The target was a DUF1937 domain-containing protein from Desulfovibrionaceae.

Target sequence: MVRRIYLASPYTSPDEIQCICRYGQVCLMTAQLLREGHLVFSPIAHSHPLAGYGLPVEFEFWQRHCLSFLETWATDLWVLTLWGWEDSRGVNAEIEFARQRGLPVSLINLLGQTEPYHV

Starting nanobody (VHH), numbered sequentially along the chain: QVQLVESGGGLVQAGGSLRLSCAASGRTDNILLMGWFRQAPGKEREFVAVVLWNGDIKDYAHSVKGRFTISRDNAKNTVYLQMNSLKPEDTAVYYCAVHNLDDSGKPSSYWGQGTQVTVSS

Predicted structure:
Amino acid sequence: MVRRIYLASPYTSPDEIQCICRYGQVCLMTAQLLREGHLVFSPIAHSHPLAGYGLPVEFEFWQRHCLSFLETWATDLWVLTLWGWEDSRGVNAEIEFARQRGLPVSLINLLGQTEPYHV
Amino acid sequence: QVQLVESGGGLVQAGGSLRLSCAASGRTDNILLMGWFRQAPGKEREFVAVVLWNGDIKDYAHSVKGRFTISRDNAKNTVYLQMNSLKPEDTAVYYCAVHNLDDSGKPSSYWGQGTQVTVSS
């Protein structure tokens, strides 16, 4: 079964090296899932490389853009459980959006092991 | 704790090259990434390059892509920054950084003292 996975993950931190580490970690997971034959959109892998091209920095701009993929393309929301994911404003907004639409939500850890997340 | 020692900074003319090194010591068994940041006088510290420990993923600031190359030696816990085609705008103190996990998976960042790079026109 081919899934269209919206892969949510935390990003923003007062520690800028943590932001870059979070970006790298989701890139590794995205690559792994693609090698396994899934279709994957990561909002962080998508948006991080774009930050240097004069785009708005507001949370609402990126949230609006990325949620359009969750709304129209995704069959599943998967949350990469990097340290601090529970407190991420973006991840929590994506989970709430998926809950309201009845979209399946799963957690995925750094080993690629998945489990359903019951909201 | 992680201690970081940078080396390789100096004075170079525009168009020249330098190679920075950063060796990590102490509790190095859970390093997730190593990288370089820089701070020019009167400016905020900015990202330059990183490499992830568990893969080939490298990332560069837009301003240095194609000119700088990051690499690592996992056996020595050392990261290198090869800087080619240097410009006066690259003048800054270059800081090595490490991001690792403690035993509970909590991340911590460590910074070196910095090495000065000066590019004259």

Every structure and binding effect described here was predicted by computation rather than measured.

## Design 1: V98→P

The replacement V98→P, in the nanobody's CDR3, was predicted to be deleterious. V98 had no stable contact with the target, and the variant could not be placed on the target with confidence. Proline restricts the backbone and removes an amide hydrogen, so it may have disturbed the base of the loop. The starting nanobody remained the parent, the best design so far.

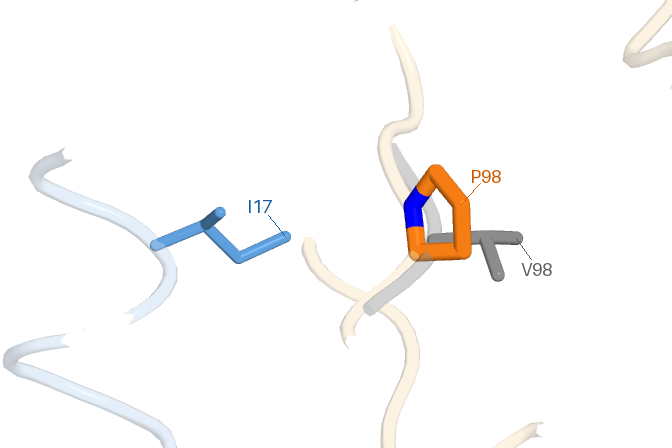
V98→P near target I17, with the variant laid onto the parent's pose, the old side chain in gray, the new one in orange and the target in blue. In every panel, a dashed line is a polar contact in that particular model; the text follows the consensus of the predictions, so the two can differ.

## Design 2: S109→P

With S109→P, later in CDR3, the modelled interaction got weaker. The serine had formed a hydrogen bond to target D15, and no reliable arrangement emerged for the variant. Proline has neither a hydroxyl nor a backbone NH to offer an aspartate, which could explain the cost.

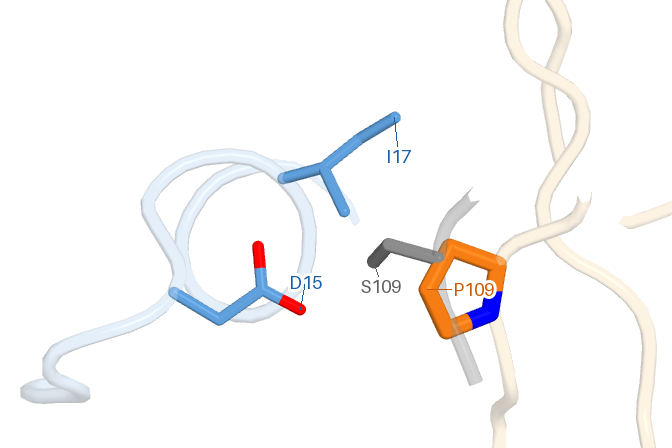
S109→P beside target D15 and I17.

## Design 3: H99→R + G105→I

The CDR3 pair H99→R + G105→I was inferior by the score. In the parent, H99 rested against target I17, Q18 and C21, while G105 only grazed target W83. The new complex was too uncertain to interpret. A long, charged arginine might have fitted poorly, or isoleucine might have restricted a flexible turn, but the two effects could not be separated.

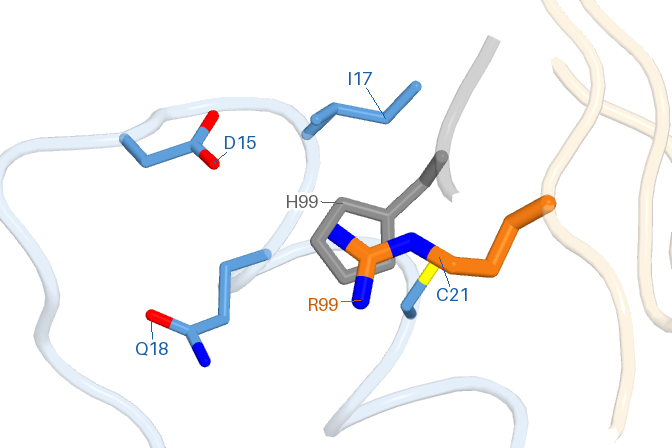
H99→R with target D15, I17, Q18 and C21.

## Design 4: P107→Q + S109→E

Combining P107→Q + S109→E weakened the modelled interaction. Both CDR3 positions had been in contact, P107 lying against target W83 and S109 hydrogen-bonding to target D15. Where the longer, polar side chains would settle was unclear, and either could have been responsible.

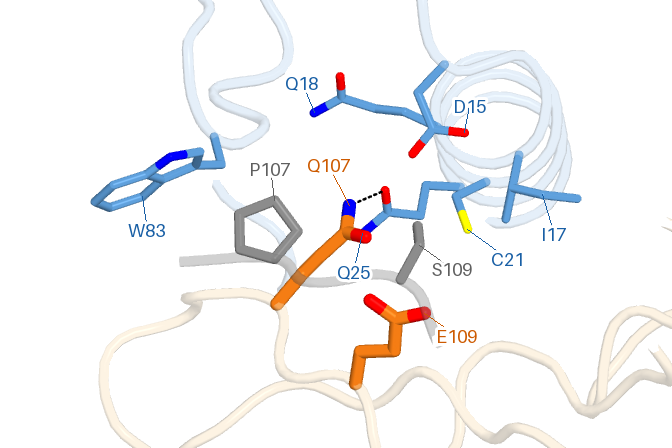
P107→Q + S109→E among target residues including D15, I17, Q18 and W83.

## Design 5: P107→N

On its own, P107→N was predicted to be deleterious. Proline's ring had packed against target W83, a common pairing with aromatic side chains, and the asparagine variant gave no trustworthy binding geometry. A more flexible, polar residue plausibly sacrificed both that packing and some of the loop's stiffness.

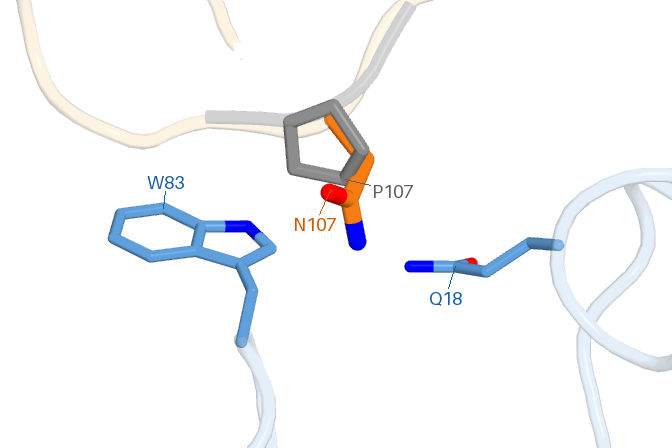
P107→N next to target Q18 and W83.

## Design 6: S109→E

The single replacement S109→E was inferior to the parent by the score. Serine had been a small hydrogen-bond partner for target D15, whereas glutamate would bring a larger, negative group toward that aspartate. Repulsion was a reasonable inference, though the variant's placement was too doubtful to show it.

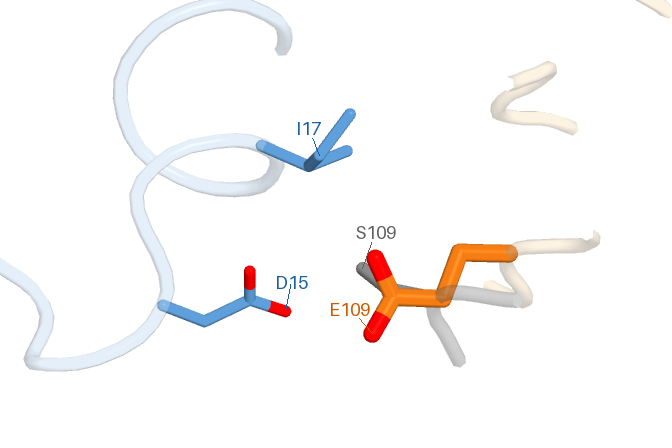
S109→E beside target D15 and I17.

## Design 7: L52→A + V98→L

Together, L52→A + V98→L were predicted to be neutral. In CDR2, L52 had covered target G24 and L28, and alanine kept no lasting contact. In CDR3, the new leucine just reached target I17, which valine had not steadily touched. A loss at one site may have been offset at the other, or both effects may have been small. Neither replacement was carried forward.

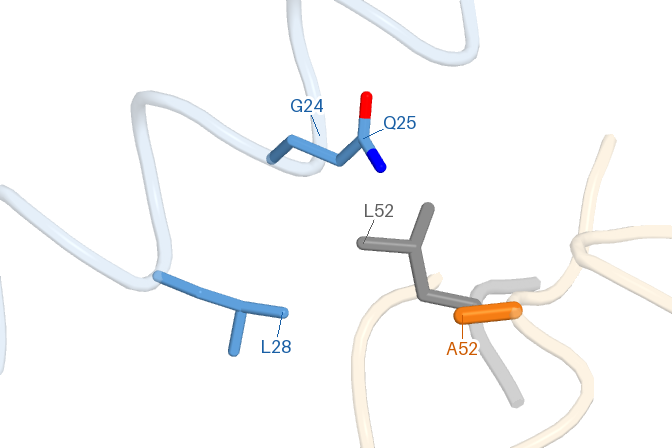
L52→A opposite target G24, Q25 and L28.

## Design 8: L33→P

The modelled interaction got weaker with L33→P in CDR1. Leucine had nestled against I20 and C21, a nonpolar patch on a target helix. The variant had no dependable pose, but proline would be expected to reach less of that patch and could also have distorted the nanobody's backbone.

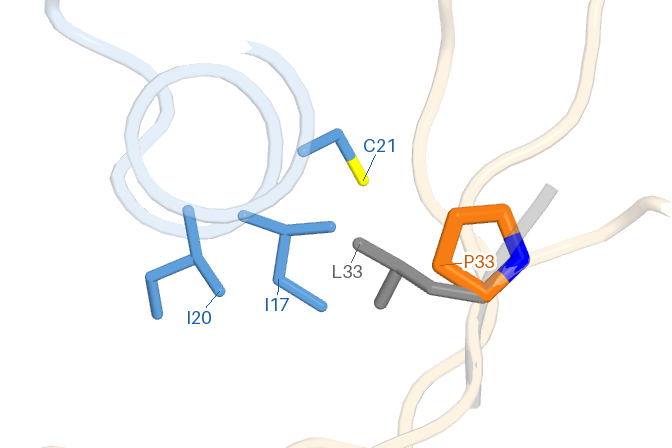
L33→P facing target I17, I20 and C21.

## Design 9: K106→E

Reversing a CDR3 charge with K106→E was predicted to be beneficial. Lysine and glutamate both leaned on target W83, so the contacts did not explain the gain. Each has a short nonpolar stretch that can lie against a ring, and the difference may have come from the charge at the tip. This design became the parent.

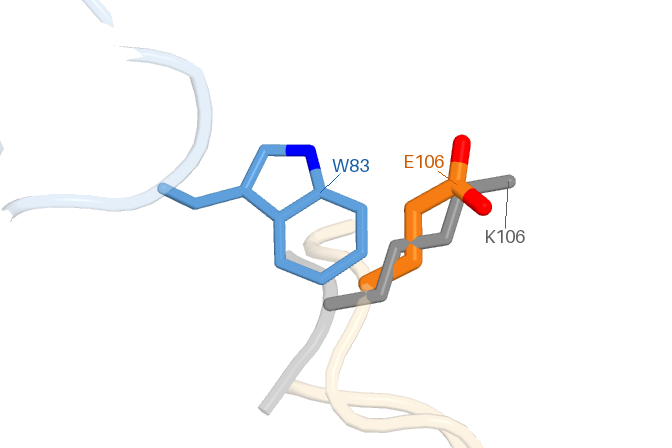
K106→E beside target W83.

## Design 10: G105→H + E106→I

With G105→H + E106→I, the modelled interaction stayed about the same. Histidine brushed target W83 as lightly as glycine had, and isoleucine took over glutamate's packing on that ring. Elsewhere, framework F37 gained contact with target I20. A negative charge at 106 thus seemed dispensable, at least alongside H105, hinting that losing lysine had been the useful part of the earlier change. The parent kept G105 and E106.

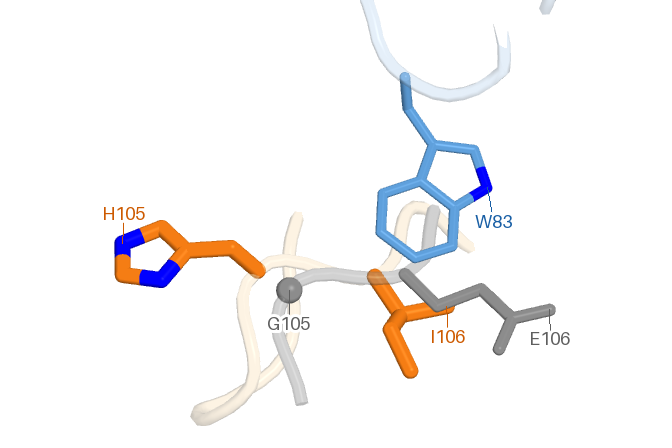
G105→H + E106→I around target W83.

## Design 11: H99→Q + P107→W

The pair H99→Q + P107→W was far inferior by the score. It altered two CDR3 contacts at once, that of H99 with target I17, Q18 and C21, and that of P107 with target W83. No convincing complex was obtained. Glutamine lacks histidine's flat ring and tryptophan is much bulkier than proline, so either might have spoiled the fit.

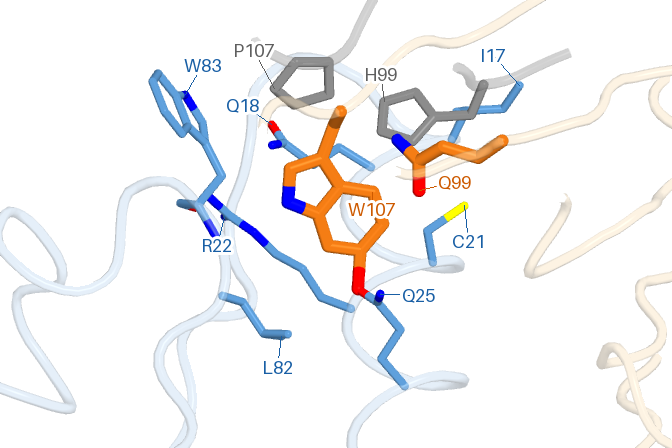
H99→Q + P107→W among target residues including I17, Q18, C21 and W83.

## Design 12: K58→T + N100→Q

K58→T + N100→Q, in CDR2 and CDR3 respectively, made the modelled interaction stronger. Neither position held a stable contact with the target before or after, leaving no direct explanation. An indirect effect on charge or loop shape was possible, but could not be assigned to either replacement. Both joined E106 in the new parent.

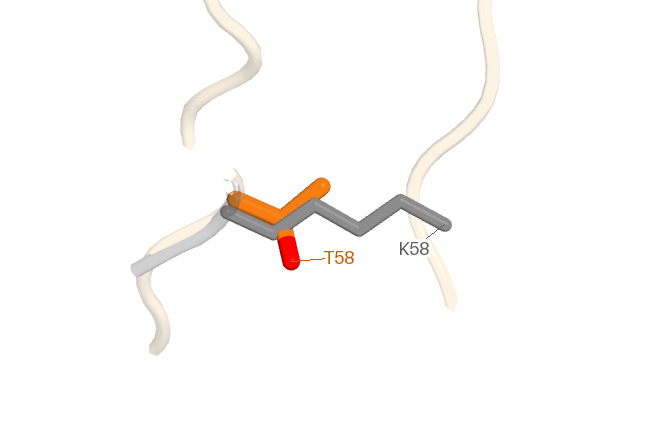
K58→T, with no target residue close enough to be drawn.

## Design 13: H99→N

H99→N was predicted to be strongly deleterious. Asparagine still touched target I17 and C21 but lost histidine's contact with target Q18. Nanobody A97 picked up a contact with target I17, evidently without making up the difference. The smaller amide probably filled the space beside this helix less well than the histidine ring.

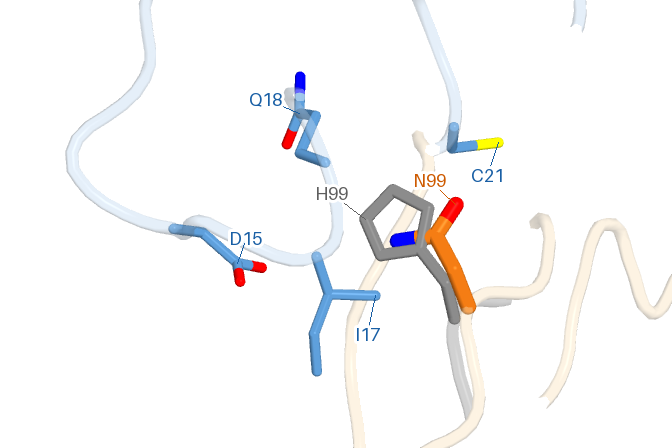
H99→N with target D15, I17, Q18 and C21.

## Design 14: H99→W

A larger ring at the same position, H99→W, left the modelled interaction much weaker. Histidine had fitted against target I17, Q18 and C21, whereas the tryptophan variant could not be positioned reliably. Its double ring may have been too large for a site that suited histidine's particular shape.

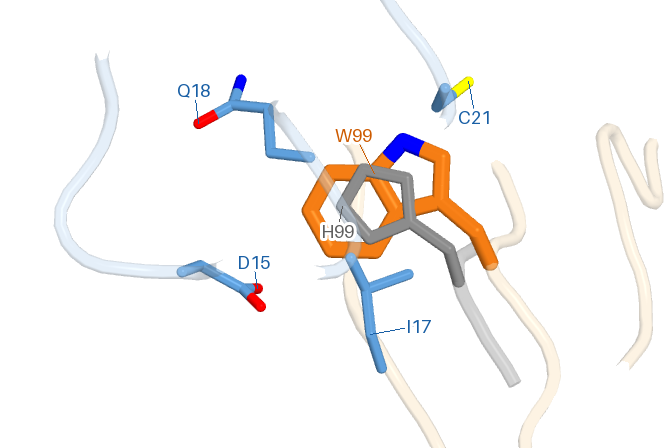
H99→W near target D15, I17, Q18 and C21.

## Design 15: L52→R

In CDR2, L52→R was inferior by the score. The parent's leucine spanned target G24, Q25 and L28, and arginine retained only G24. The hydrogen bond from nanobody D59 to target H48 also disappeared. A long, charged side chain seemed a poorer cover for the surface around a glycine and a leucine.

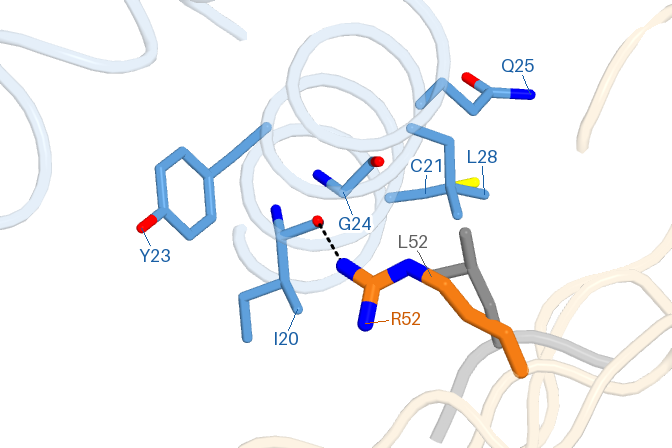
L52→R along target residues including G24, Q25 and L28.

## Design 16: H99→F

The modelled interaction became much weaker with H99→F. Phenylalanine met the same target residues as histidine, I17, Q18 and C21, so the contacts alone did not account for the drop. Taken with the asparagine and tryptophan results, this suggested that the site favored histidine's combination of a compact ring and polar nitrogens.

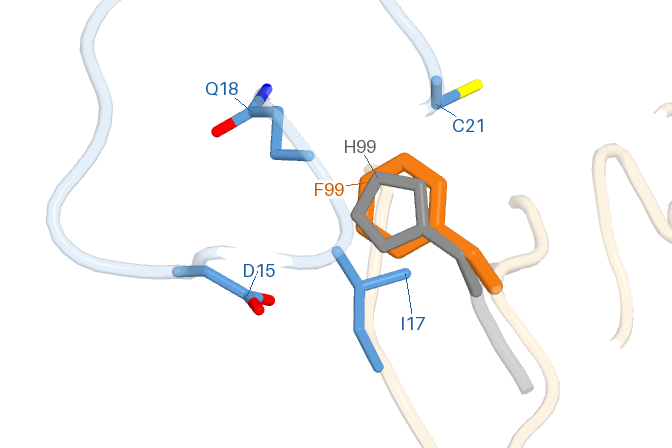
H99→F with target D15, I17, Q18 and C21.

## Design 17: I57→W

I57→W, in CDR2, was predicted to be strongly beneficial. In the parent, isoleucine touched only target L28, while tryptophan extended across target I20, Y23, G24 and L28. Glycine leaves a shallow hollow on a helix, and the broad indole ring probably covered the one at G24 while meeting the larger side chains around it. The gain came despite the loss of the hydrogen bond between nanobody D59 and target H48. W57 was carried into the new parent.

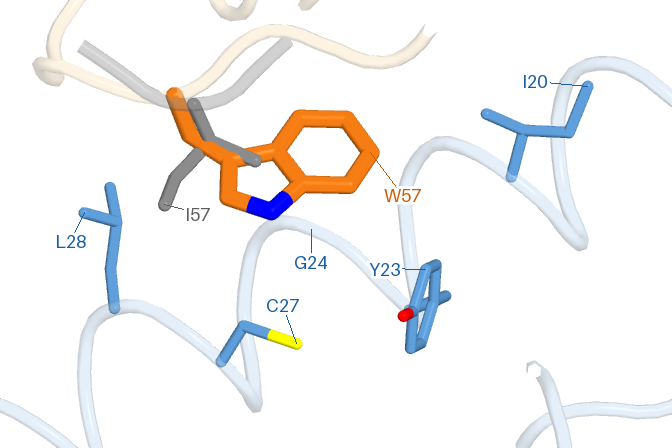
I57→W with target I20, Y23, G24, C27 and L28.

## Design 18: L52→V

Shortening a CDR2 side chain with L52→V weakened the modelled interaction. Leucine had sat firmly against target G24, Q25 and L28, and valine only skimmed them. A new hydrogen bond from nanobody N54 to target Q25 did not compensate. Leucine's reach probably mattered here. The still shorter alanine had been tolerated earlier, but only together with V98→L and in a parent without W57. L52 was retained.

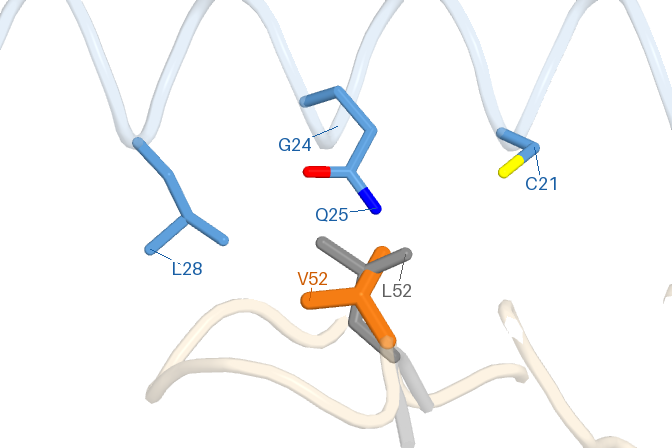
L52→V opposite target C21, G24, Q25 and L28.

## The final design and what the target favored

The best design was design 17, carrying I57→W + K58→T + N100→Q + K106→E. It was far superior to the starting nanobody by the score, and its interface was predicted with confidence.

Final sequence: QVQLVESGGGLVQAGGSLRLSCAASGRTDNILLMGWFRQAPGKEREFVAVVLWNGDWTDYAHSVKGRFTISRDNAKNTVYLQMNSLKPEDTAVYYCAVHQLDDSGEPSSYWGQGTQVTVSS

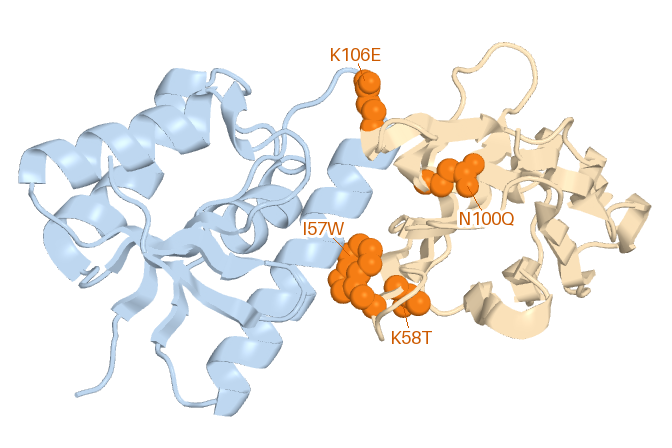
The whole final complex, with the target in pale blue, the nanobody in pale orange and the side chains that differ from the start as orange spheres.

The predictions favored broad, mostly nonpolar coverage of the target's helical surface from I17 to L28. On the nanobody, L32 and L33 met target C21, with L33, F47 and V50 gathered on target I20, and framework F37 and W111 on target I17. The largest gain came from a wide aromatic side chain at nanobody position 57, over target G24 and its neighbors. Beside it, position 52 did better with leucine than with shorter valine or charged arginine.

In CDR3, the predictions favored histidine at 99 against target I17, Q18 and C21, proline at 107 against target W83, and a small hydrogen-bonding serine at 109 for target D15. Position 106 preferred glutamate to lysine, although isoleucine was tolerated alongside H105. T58 and Q100 helped as a pair without steady target contact. The changes to avoid, by these predictions, were new prolines at 33, 98 or 109, asparagine at 107, an acidic side chain facing target D15 and, above all, replacing the nanobody's H99, where every design tried fared worse than its parent.